A surface rich in carboxylates is awkward to bind, because each acid that is buried gives up water and needs a partner in return. The site on this DUF7448 domain-containing protein posed that problem, mixing acidic and aromatic side chains across strands and loops. All structures and binding effects here were model predictions, and experiments might show otherwise.

Target sequence: MNSKFYVKFDDSTDFDDLVEIGEELDISVLKGKTIKDIKIISDYEIYFYCKTGEIYKMYHESECCEDVNLEDICGDLNDLINSPILITEEVTNHDNPKYEEEDGDSFTWTFYKISTVKGHITIRWYGTSNGCYSEFVDFIQVK

Starting nanobody, the first parent sequence: QVQLQESGGGLVQPGGSLRLSCAASGTISFIGRMGWYRQAPGKERELVASISSSGNAFYAESVEGRFTISRDNVKNTLYLQMNSLKPEDTAMYYCRDRRHNSWGQGTQVTVSS

Here is the predicted structure of the unmutated complex.
């Protein structure tokens, strides 16, 4: 029985040595890749380590005062490890948590669905702002 | 609208323990990730710990191993068990519901002899 996942940081990885390579990517670049490790840094960054050496980062590039956070991960992250990624999907939906239509505040869900033959997970992000800043999730290559 | 009420703060000696509670009330369909933040005098408010609806928790380095965050989704209540308290843990502690961007009024924790 898998009860909970635990994030374990790998001390051998120096995050300061990672640099952005190119522009923002679609999550579908993971299709066909085999992930050897996933590292989650609190509620704001996820790193995907490919067996072939690439490293991808899922996060939000802060502009100011918006709050975009990793709300939850559903499923077993081990289902993504050491098996080729078969399916990726990104869906973004507006949210109205205060049930008010004239509020200037903006709220956004972003869902990533990622699958292998071992299973699937959903990574969901929640973004809030005053309507003037990005609430979207960024995905980039960092090695 | 969601309203948050903290309780459980107080004065404690170094090495002591406290358990904070935060009760959420109001029009609630789903709460999402909740967290504890703290603010010491003259400092900016900082994240202490957060927990997802499914129980996935993150901790600031300064409290990892000493503090435990938990939640009861039936009662819509967030908890922070604080053990091995140090003087640098002295602060006003705030509960936050990130989906509703709601904050509690805070509860004072003071660690001194």
């Amino acid at each position: 029985m898998n009860s909970k996942f635990y994030v374990k940081f790998d001390d051998s990885t120096d995050f300061d040595d990672l640099v952005e390579i190119g522009e923002e990517l679609d999550i579908s670049v993971l299709k066909g890749k085999t992930i050897k490790d996933i590292k989650i840094i609190s509620d704001y960054e996820i790193y995907f380590y490919c067996k072939t050496g690439e490293i991808y980062k899922m996060y939000h590039e802060s502009e100011c005062c918006e709050d975009v956070n990793l709300e939850d991960i559903c499923g077993d992250l081990n289902d993504l490890i050491n098996s080729p990624i078969l399916i990726t999907e990104e869906v973004t939906n507006h949210d109205n948590p205060k049930y008010e239509e004239e509020d200037g505040d903006s709220f956004t869900w972003t869902f990533y669905k990622i699958s292998t033959v071992k299973g699937h997970i959903t990574i969901r992000w929640y973004g809030t702002s005053n309507g003037c800043y990005s609430e979207f999730v960024d995905f980039i290559q960092v090695k | 609208q969601v309203q948050l009420q903290e309780s459980g703060g107080g004065l404690v000696q170094p090495g002591g323990s406290l358990r904070l509670s935060c009760a959420a009330s109001g029009t609630i369909s789903f709460i999402g990730r909740m967290g504890w933040y703290r603010q010491a005098p003259g400092k900016e408010r900082e994240l202490v710990a957060s927990i997802s609806s499914s129980g996935n928790a993150f901790y600031a380095e300064s409290v990892e191993g000493r503090f435990t965050i938990s939640r009861d989704n039936v009662k819509n209540t967030l908890y922070l068990q604080m053990n091995s308290l140090k003087p640098e843990d002295t602060a006003m502690y705030y509960c936050r519901d990130r989906r509703h961007n709601s904050w509690g009024q805070g509860t004072q924790v003071t660690v001194s002899s």

Numbering is sequential along each chain, rather than by an antibody scheme.

## Mutant 1: S52T

With S52T in place, the binder was predicted to underperform the parent sequence. Ser52, in the binder's CDR2 loop, had hydrogen-bonded to target Asp72. Threonine kept the hydroxyl but added a methyl group, perhaps awkward in this binding arrangement. The mutant could not be placed reliably on the target, so the cause stayed uncertain.

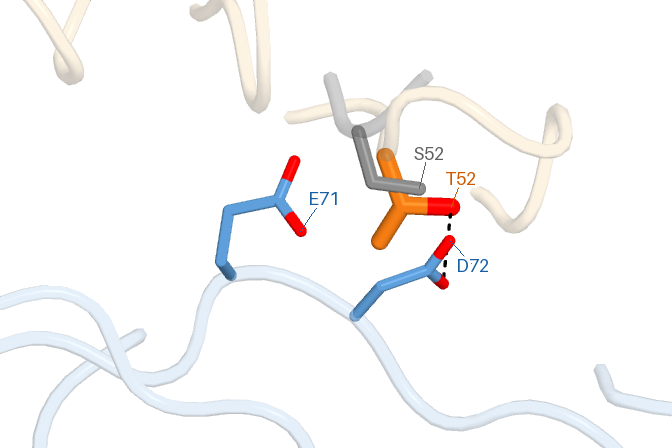
S52T near target Glu71 and Asp72, with the old side chain gray, the new one orange and target residues blue. These views use one predicted model apiece and draw its polar contacts as dashes; the text follows the consensus of the predictions, so the two can differ.

## Mutant 2: R99K

R99K left the parent sequence the better predicted binder. In CDR3, Arg99 had formed a salt bridge with target Asp95 and lain against Pro97, Trp109 and Tyr126. No dependable complex emerged, but lysine kept the charge, suggesting that arginine's flat guanidinium group mattered beside those rings.

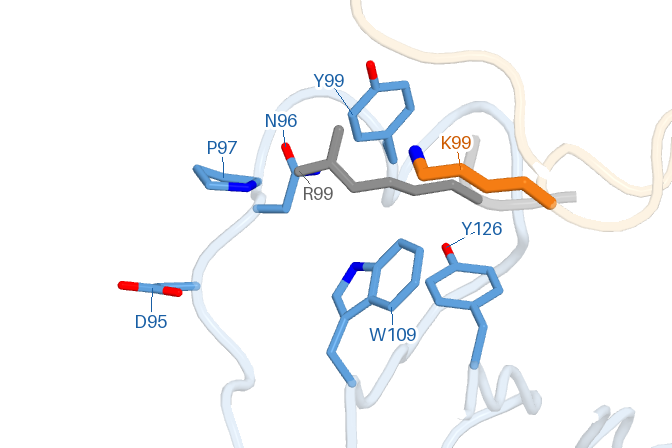
R99K with target Asp95, Pro97, Trp109 and Tyr126.

## Mutant 3: G32N and H100Q

With G32N and H100Q, computed binding came out weaker than for the parent sequence. Gly32 in CDR1 had grazed target Glu71, while His100 in CDR3 had rested on target Pro97. The new amides could not be located reliably, and neither could be blamed alone.

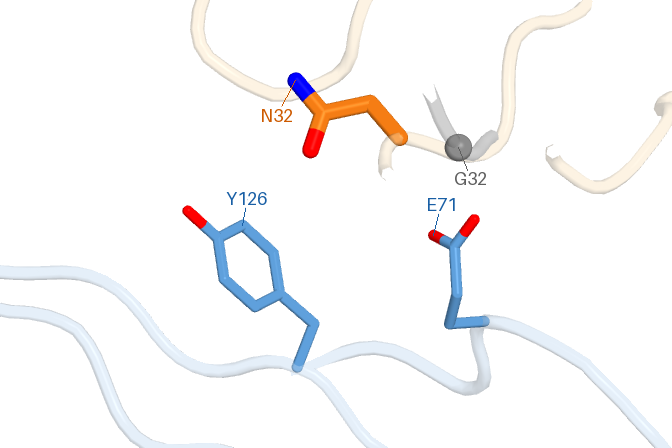
G32N beside target Glu71 and Tyr126.

## Mutant 4: F58L and R99D

F58L with R99D was predicted to reduce affinity. The first mutation removed a CDR2 ring that had touched target Ile40, Ser42 and Asp43; the second reversed the charge facing target Asp95. Lost packing and repulsion were both plausible, though no trustworthy structure distinguished them.

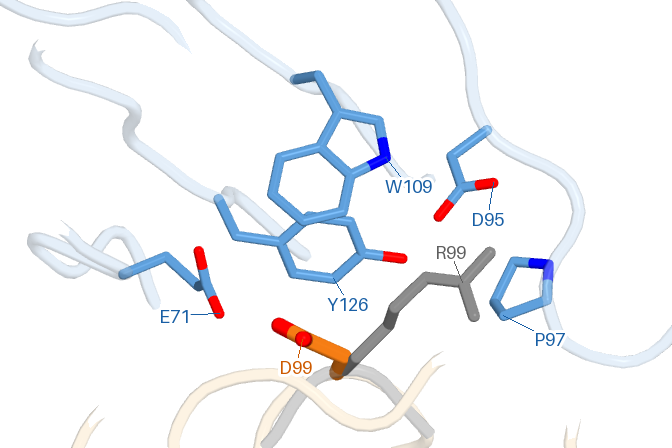
R99D overlaid on the parent's pose, near target Asp95, Trp109 and Tyr126.

## Mutant 5: R99E

In the R99E mutant, modelled binding was weaker than in the parent sequence. This time the CDR3 charge reversal stood alone. Its geometry was unresolved, but glutamate could not replace arginine's salt bridge to target Asp95 and might have repelled nearby acids.

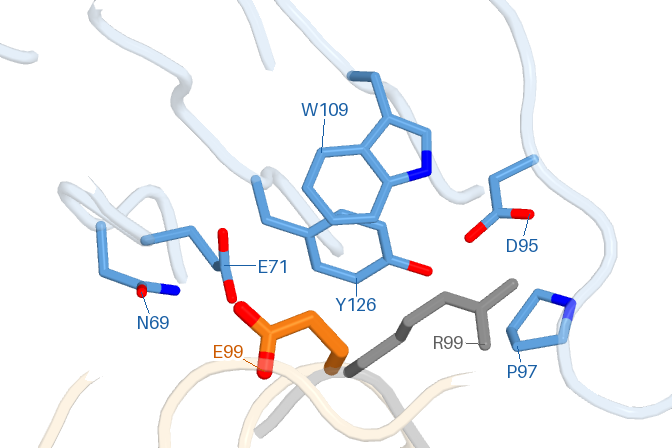
R99E overlaid on the parent's pose, near target Glu71, Asp95 and Trp109.

## Mutant 6: G32H and R33H

Carrying G32H and R33H, the binder was predicted to fall short of the parent sequence. Next to Gly32 in CDR1, Arg33 had contacted target Asp43 and hydrogen-bonded to the backbone of Leu70 and Glu71. Shorter, mostly neutral histidine might not sustain that network, although the paired mutations and uncertain placement prevented a firm explanation.

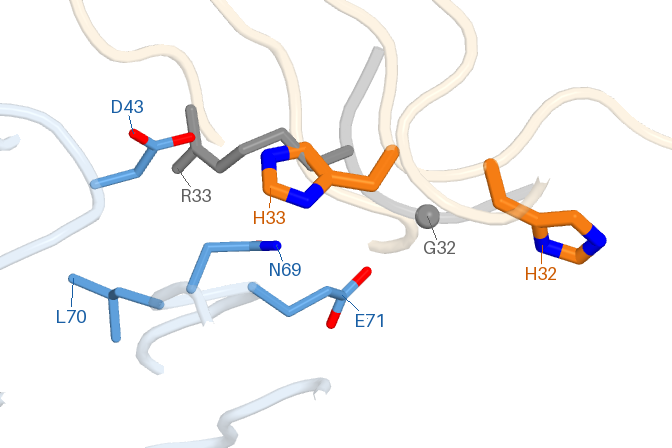
G32H and R33H with target Asp43, Leu70 and Glu71.

## Mutant 7: F30R and G32L

After F30R and G32L, the parent sequence was roughly matched in predicted binding. In CDR1, Phe30 had leaned on target Trp109, whereas Arg30 found no lasting partner. Binder Leu32, however, reached target Glu71, Trp109 and Tyr126, possibly making up for the lost ring. Neither mutation was kept, and the starting sequence remained the parent.

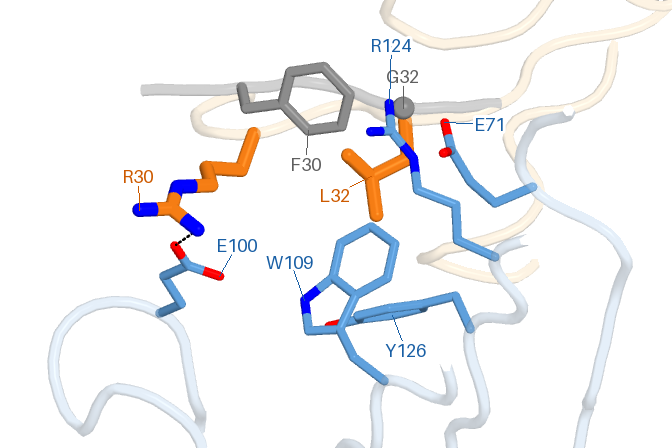
F30R and G32L near target Glu71, Trp109 and Tyr126.

## Mutant 8: F30L and S53I

With F30L and S53I, predicted binding came out weaker. Binder Phe30 lost the ring that had met target Trp109, and Ser53 in CDR2 lost the hydroxyl that had bonded to target Asp72 and Arg124. Either loss could have mattered; the new contacts remained undetermined.

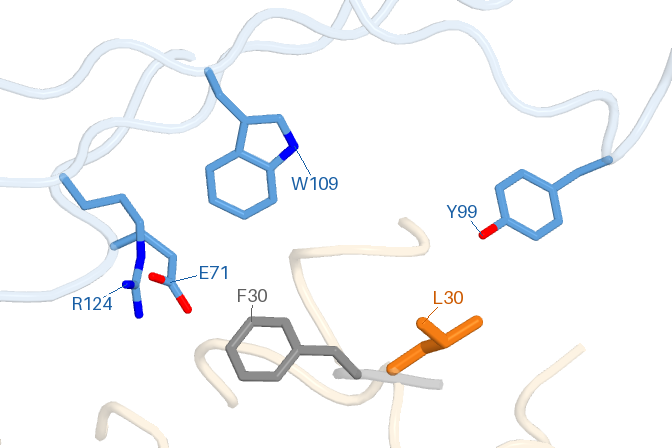
F30L near target Tyr99, Trp109 and Arg124.

## Mutant 9: S50W and N56D

Together, S50W and N56D were predicted to lower affinity. In CDR2, Ser50 had only brushed target Asp43, while Asn56 had hydrogen-bonded to target Asp72 and the Ile73 backbone. Tryptophan may have crowded the interface, and aspartate may have repelled Asp72, but no reliable structure confirmed either idea.

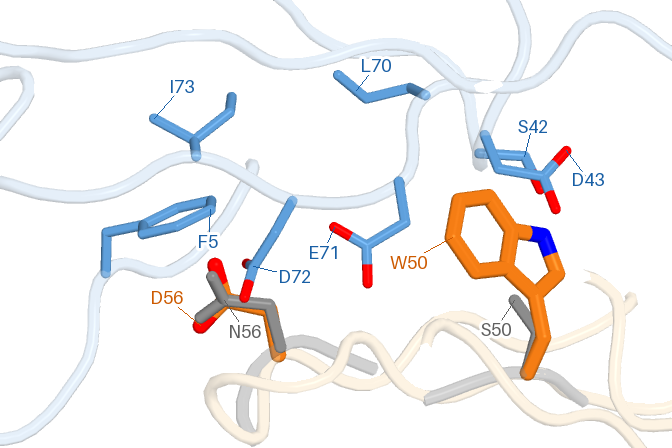
S50W and N56D overlaid on the parent's pose, with target Phe5, Asp43, Asp72 and Ile73.

## Mutant 10: R98N

In the R98N mutant, predicted binding was far stronger than in the parent sequence. Arg98 in CDR3 had formed salt bridges with target Asp43 and Asp67; asparagine instead hydrogen-bonded to Asp43. The binder shifted, bringing its Phe30 against target Tyr126 and its Ser50 into a hydrogen bond with target Asp43. The smaller residue probably allowed a fit worth more than the salt bridges. This mutant became the parent sequence.

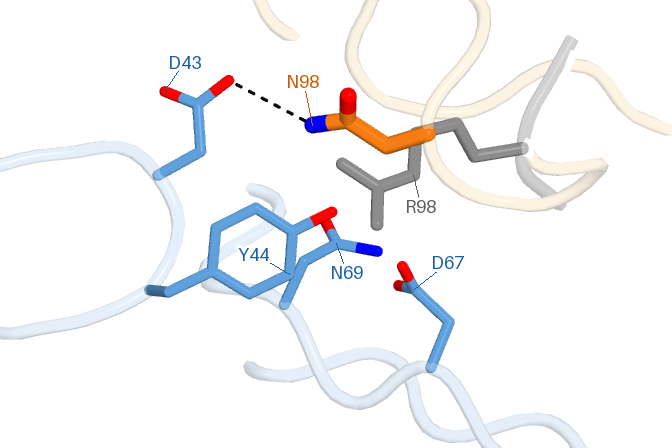
R98N among target Asp43, Tyr44, Asp67 and Asn69.

## Mutant 11: S54T and Y59W

With S54T and Y59W in place, the binder was predicted to outperform the parent sequence. In CDR2, Thr54 preserved serine's hydrogen bond to target Asp72. Trp59 retained tyrosine's backbone bond to target Val7, added another to Phe9, and nestled against Tyr6, Val7 and Lys8. The broader contact along this strand may have helped, though neither mutation was tested alone. Both were carried forward.

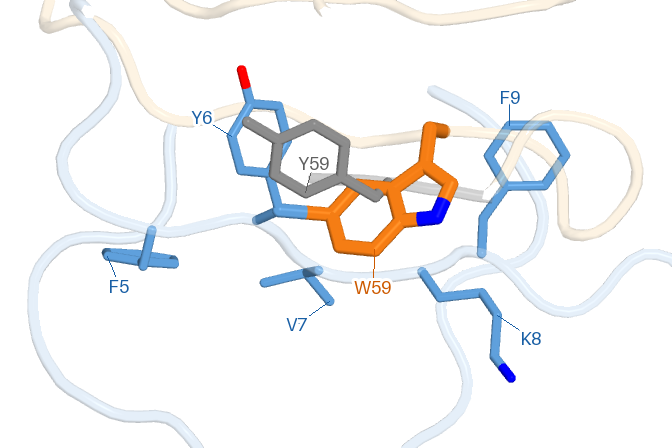
Y59W alongside target Phe5 through Phe9.

## Mutant 12: A57E and R99F

A57E and R99F left the parent sequence by far the better predicted binder. In CDR2, Ala57 had paired with the backbone of target Phe5 and Val7; Glu57 paired with Ser3 and Phe5 and formed a salt bridge with Lys4. Binder Phe99 met target Trp109 and Tyr126 but lacked arginine's salt bridge to Glu102 and hydrogen bond to Tyr126. Binder Phe30 lost contact with both rings, suggesting that new packing came at the expense of old.

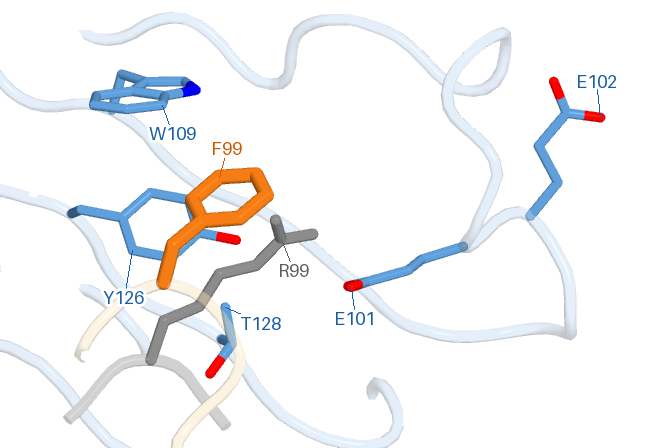
R99F near target Glu102, Trp109 and Tyr126.

## Mutant 13: N98R

With N98R, computed binding came out far weaker than for the parent sequence. The restored CDR3 arginine regained salt bridges to target Asp43 and Asp67. Yet binder Arg33 and Ser50 lost contacts with Asp43, and binder Phe30 left target Tyr126. The reversal supported the inference that a long side chain here disturbed the surrounding fit, and Asn98 stayed.

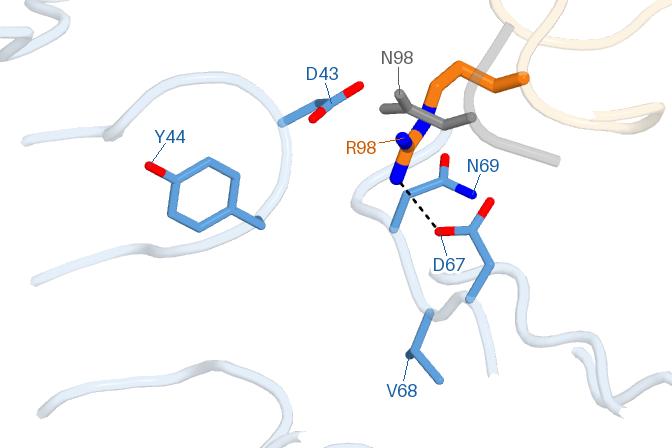
N98R among target Asp43, Asp67 and Asn69.

## Mutant 14: S52T and A57E

S52T with A57E was predicted to enhance affinity over the parent sequence. Binder Thr52 kept the hydrogen bond to target Asp72. Binder Glu57 lay against target Lys4, and backbone pairing again moved from target Phe5 and Val7 to Ser3 and Phe5. As the binder repositioned, target Asp43 lost its bond to binder Ser50 but gained a salt bridge with Arg33 and a hydrogen bond with framework Tyr37.

Both mutations were kept. Each had appeared in a losing mutant, so their effects seemed to depend on the accompanying residues.

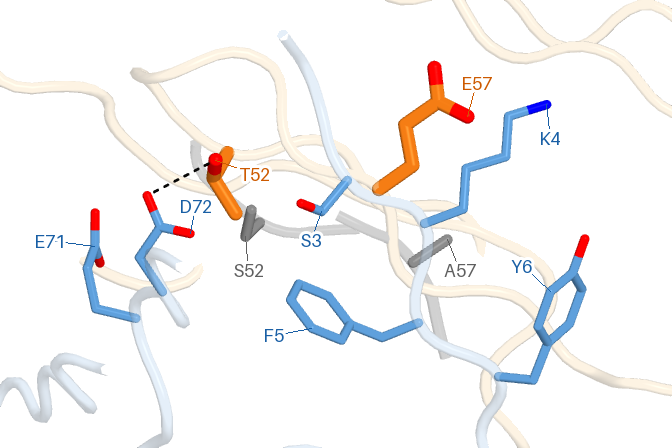
S52T and A57E with target Ser3, Lys4, Phe5 and Asp72.

## Mutant 15: N56K and W59D

In the mutant bearing N56K and W59D, modelled binding was far weaker than in the parent sequence. Binder Asn56 had bonded to target Ser3, Asp72 and Ile73, while binder Trp59 had covered target Lys4 and Tyr6. No credible complex emerged; lysine perhaps could not reproduce the amide's geometry, and aspartate offered little packing surface.

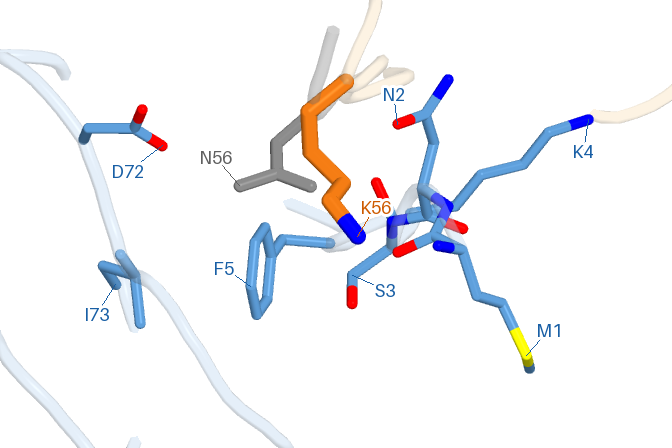
N56K overlaid on the parent's pose, near target Ser3, Phe5, Asp72 and Ile73.

## Mutant 16: N56L and R99Q

With N56L and R99Q, the binder was predicted to fall far below the parent sequence. Binder Leu56 touched target Phe5 and Ile73 but made none of asparagine's hydrogen bonds. Binder Gln99 still reached target Tyr126 but gave up arginine's Trp109 contact and Glu71 salt bridge. The binder shifted, and either set of losses could have contributed.

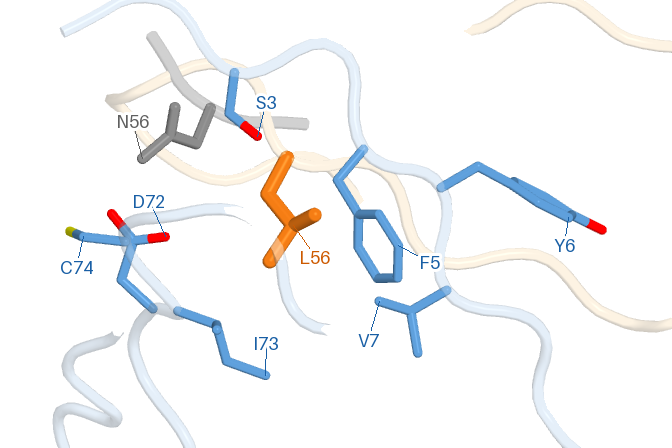
N56L near target Ser3, Phe5, Asp72 and Ile73.

## Mutant 17: G55Q and E57Q

After G55Q and E57Q, the parent sequence remained much the better predicted binder. In CDR2, Gly55 had skimmed target Asn2, whereas Gln55 held no steady contact. Gln57 lost the backbone pairing with target Ser3 and Phe5. Losing glycine's flexibility, or the negative charge near target Lys4, may have loosened that pairing.

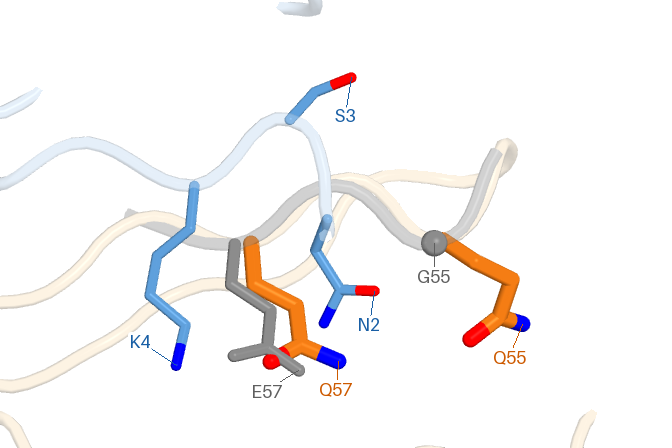
G55Q and E57Q beside target Asn2, Ser3 and Lys4.

## The resulting design and its lessons

Mutant 14 was the best overall, with far better predicted binding than the start. It carried S52T, S54T, A57E, Y59W and R98N.

Final sequence: QVQLQESGGGLVQPGGSLRLSCAASGTISFIGRMGWYRQAPGKERELVASITSTGNEFWAESVEGRFTISRDNVKNTLYLQMNSLKPEDTAMYYCRDNRHNSWGQGTQVTVSS

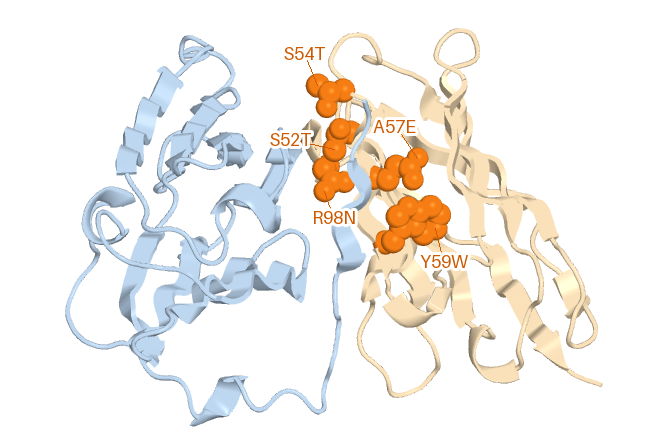
The final complex, with the target pale blue, the binder pale orange and side chains that differ from the start as orange spheres.

The predictions favored a CDR2 that paired backbone to backbone with the target's N-terminal strand through Glu57 and Trp59, with aromatic side chains at 58 and 59 for packing. Target Asp72 was served by small, neutral hydrogen-bond donors: binder Thr52, Thr54 and Asn56.

Positive charge was favored selectively. Binder Arg33 and Arg96 paired with target Asp43, and Arg96 also with Asp67, but binder position 98 did far better as a compact, neutral asparagine. At binder position 99, no replacement tried matched arginine, which paired with target Glu71 and joined binder Phe30 against target Trp109 and Tyr126.

The predictions argued against arginine at binder position 98 and against replacing Arg99, even with lysine. Less directly, since the mutations came in pairs, they discouraged disturbing binder Arg33, Gly55, Asn56 or the CDR2 aromatics. On this acidic surface, they favored side chains that fitted with their neighbours over positive charge for its own sake.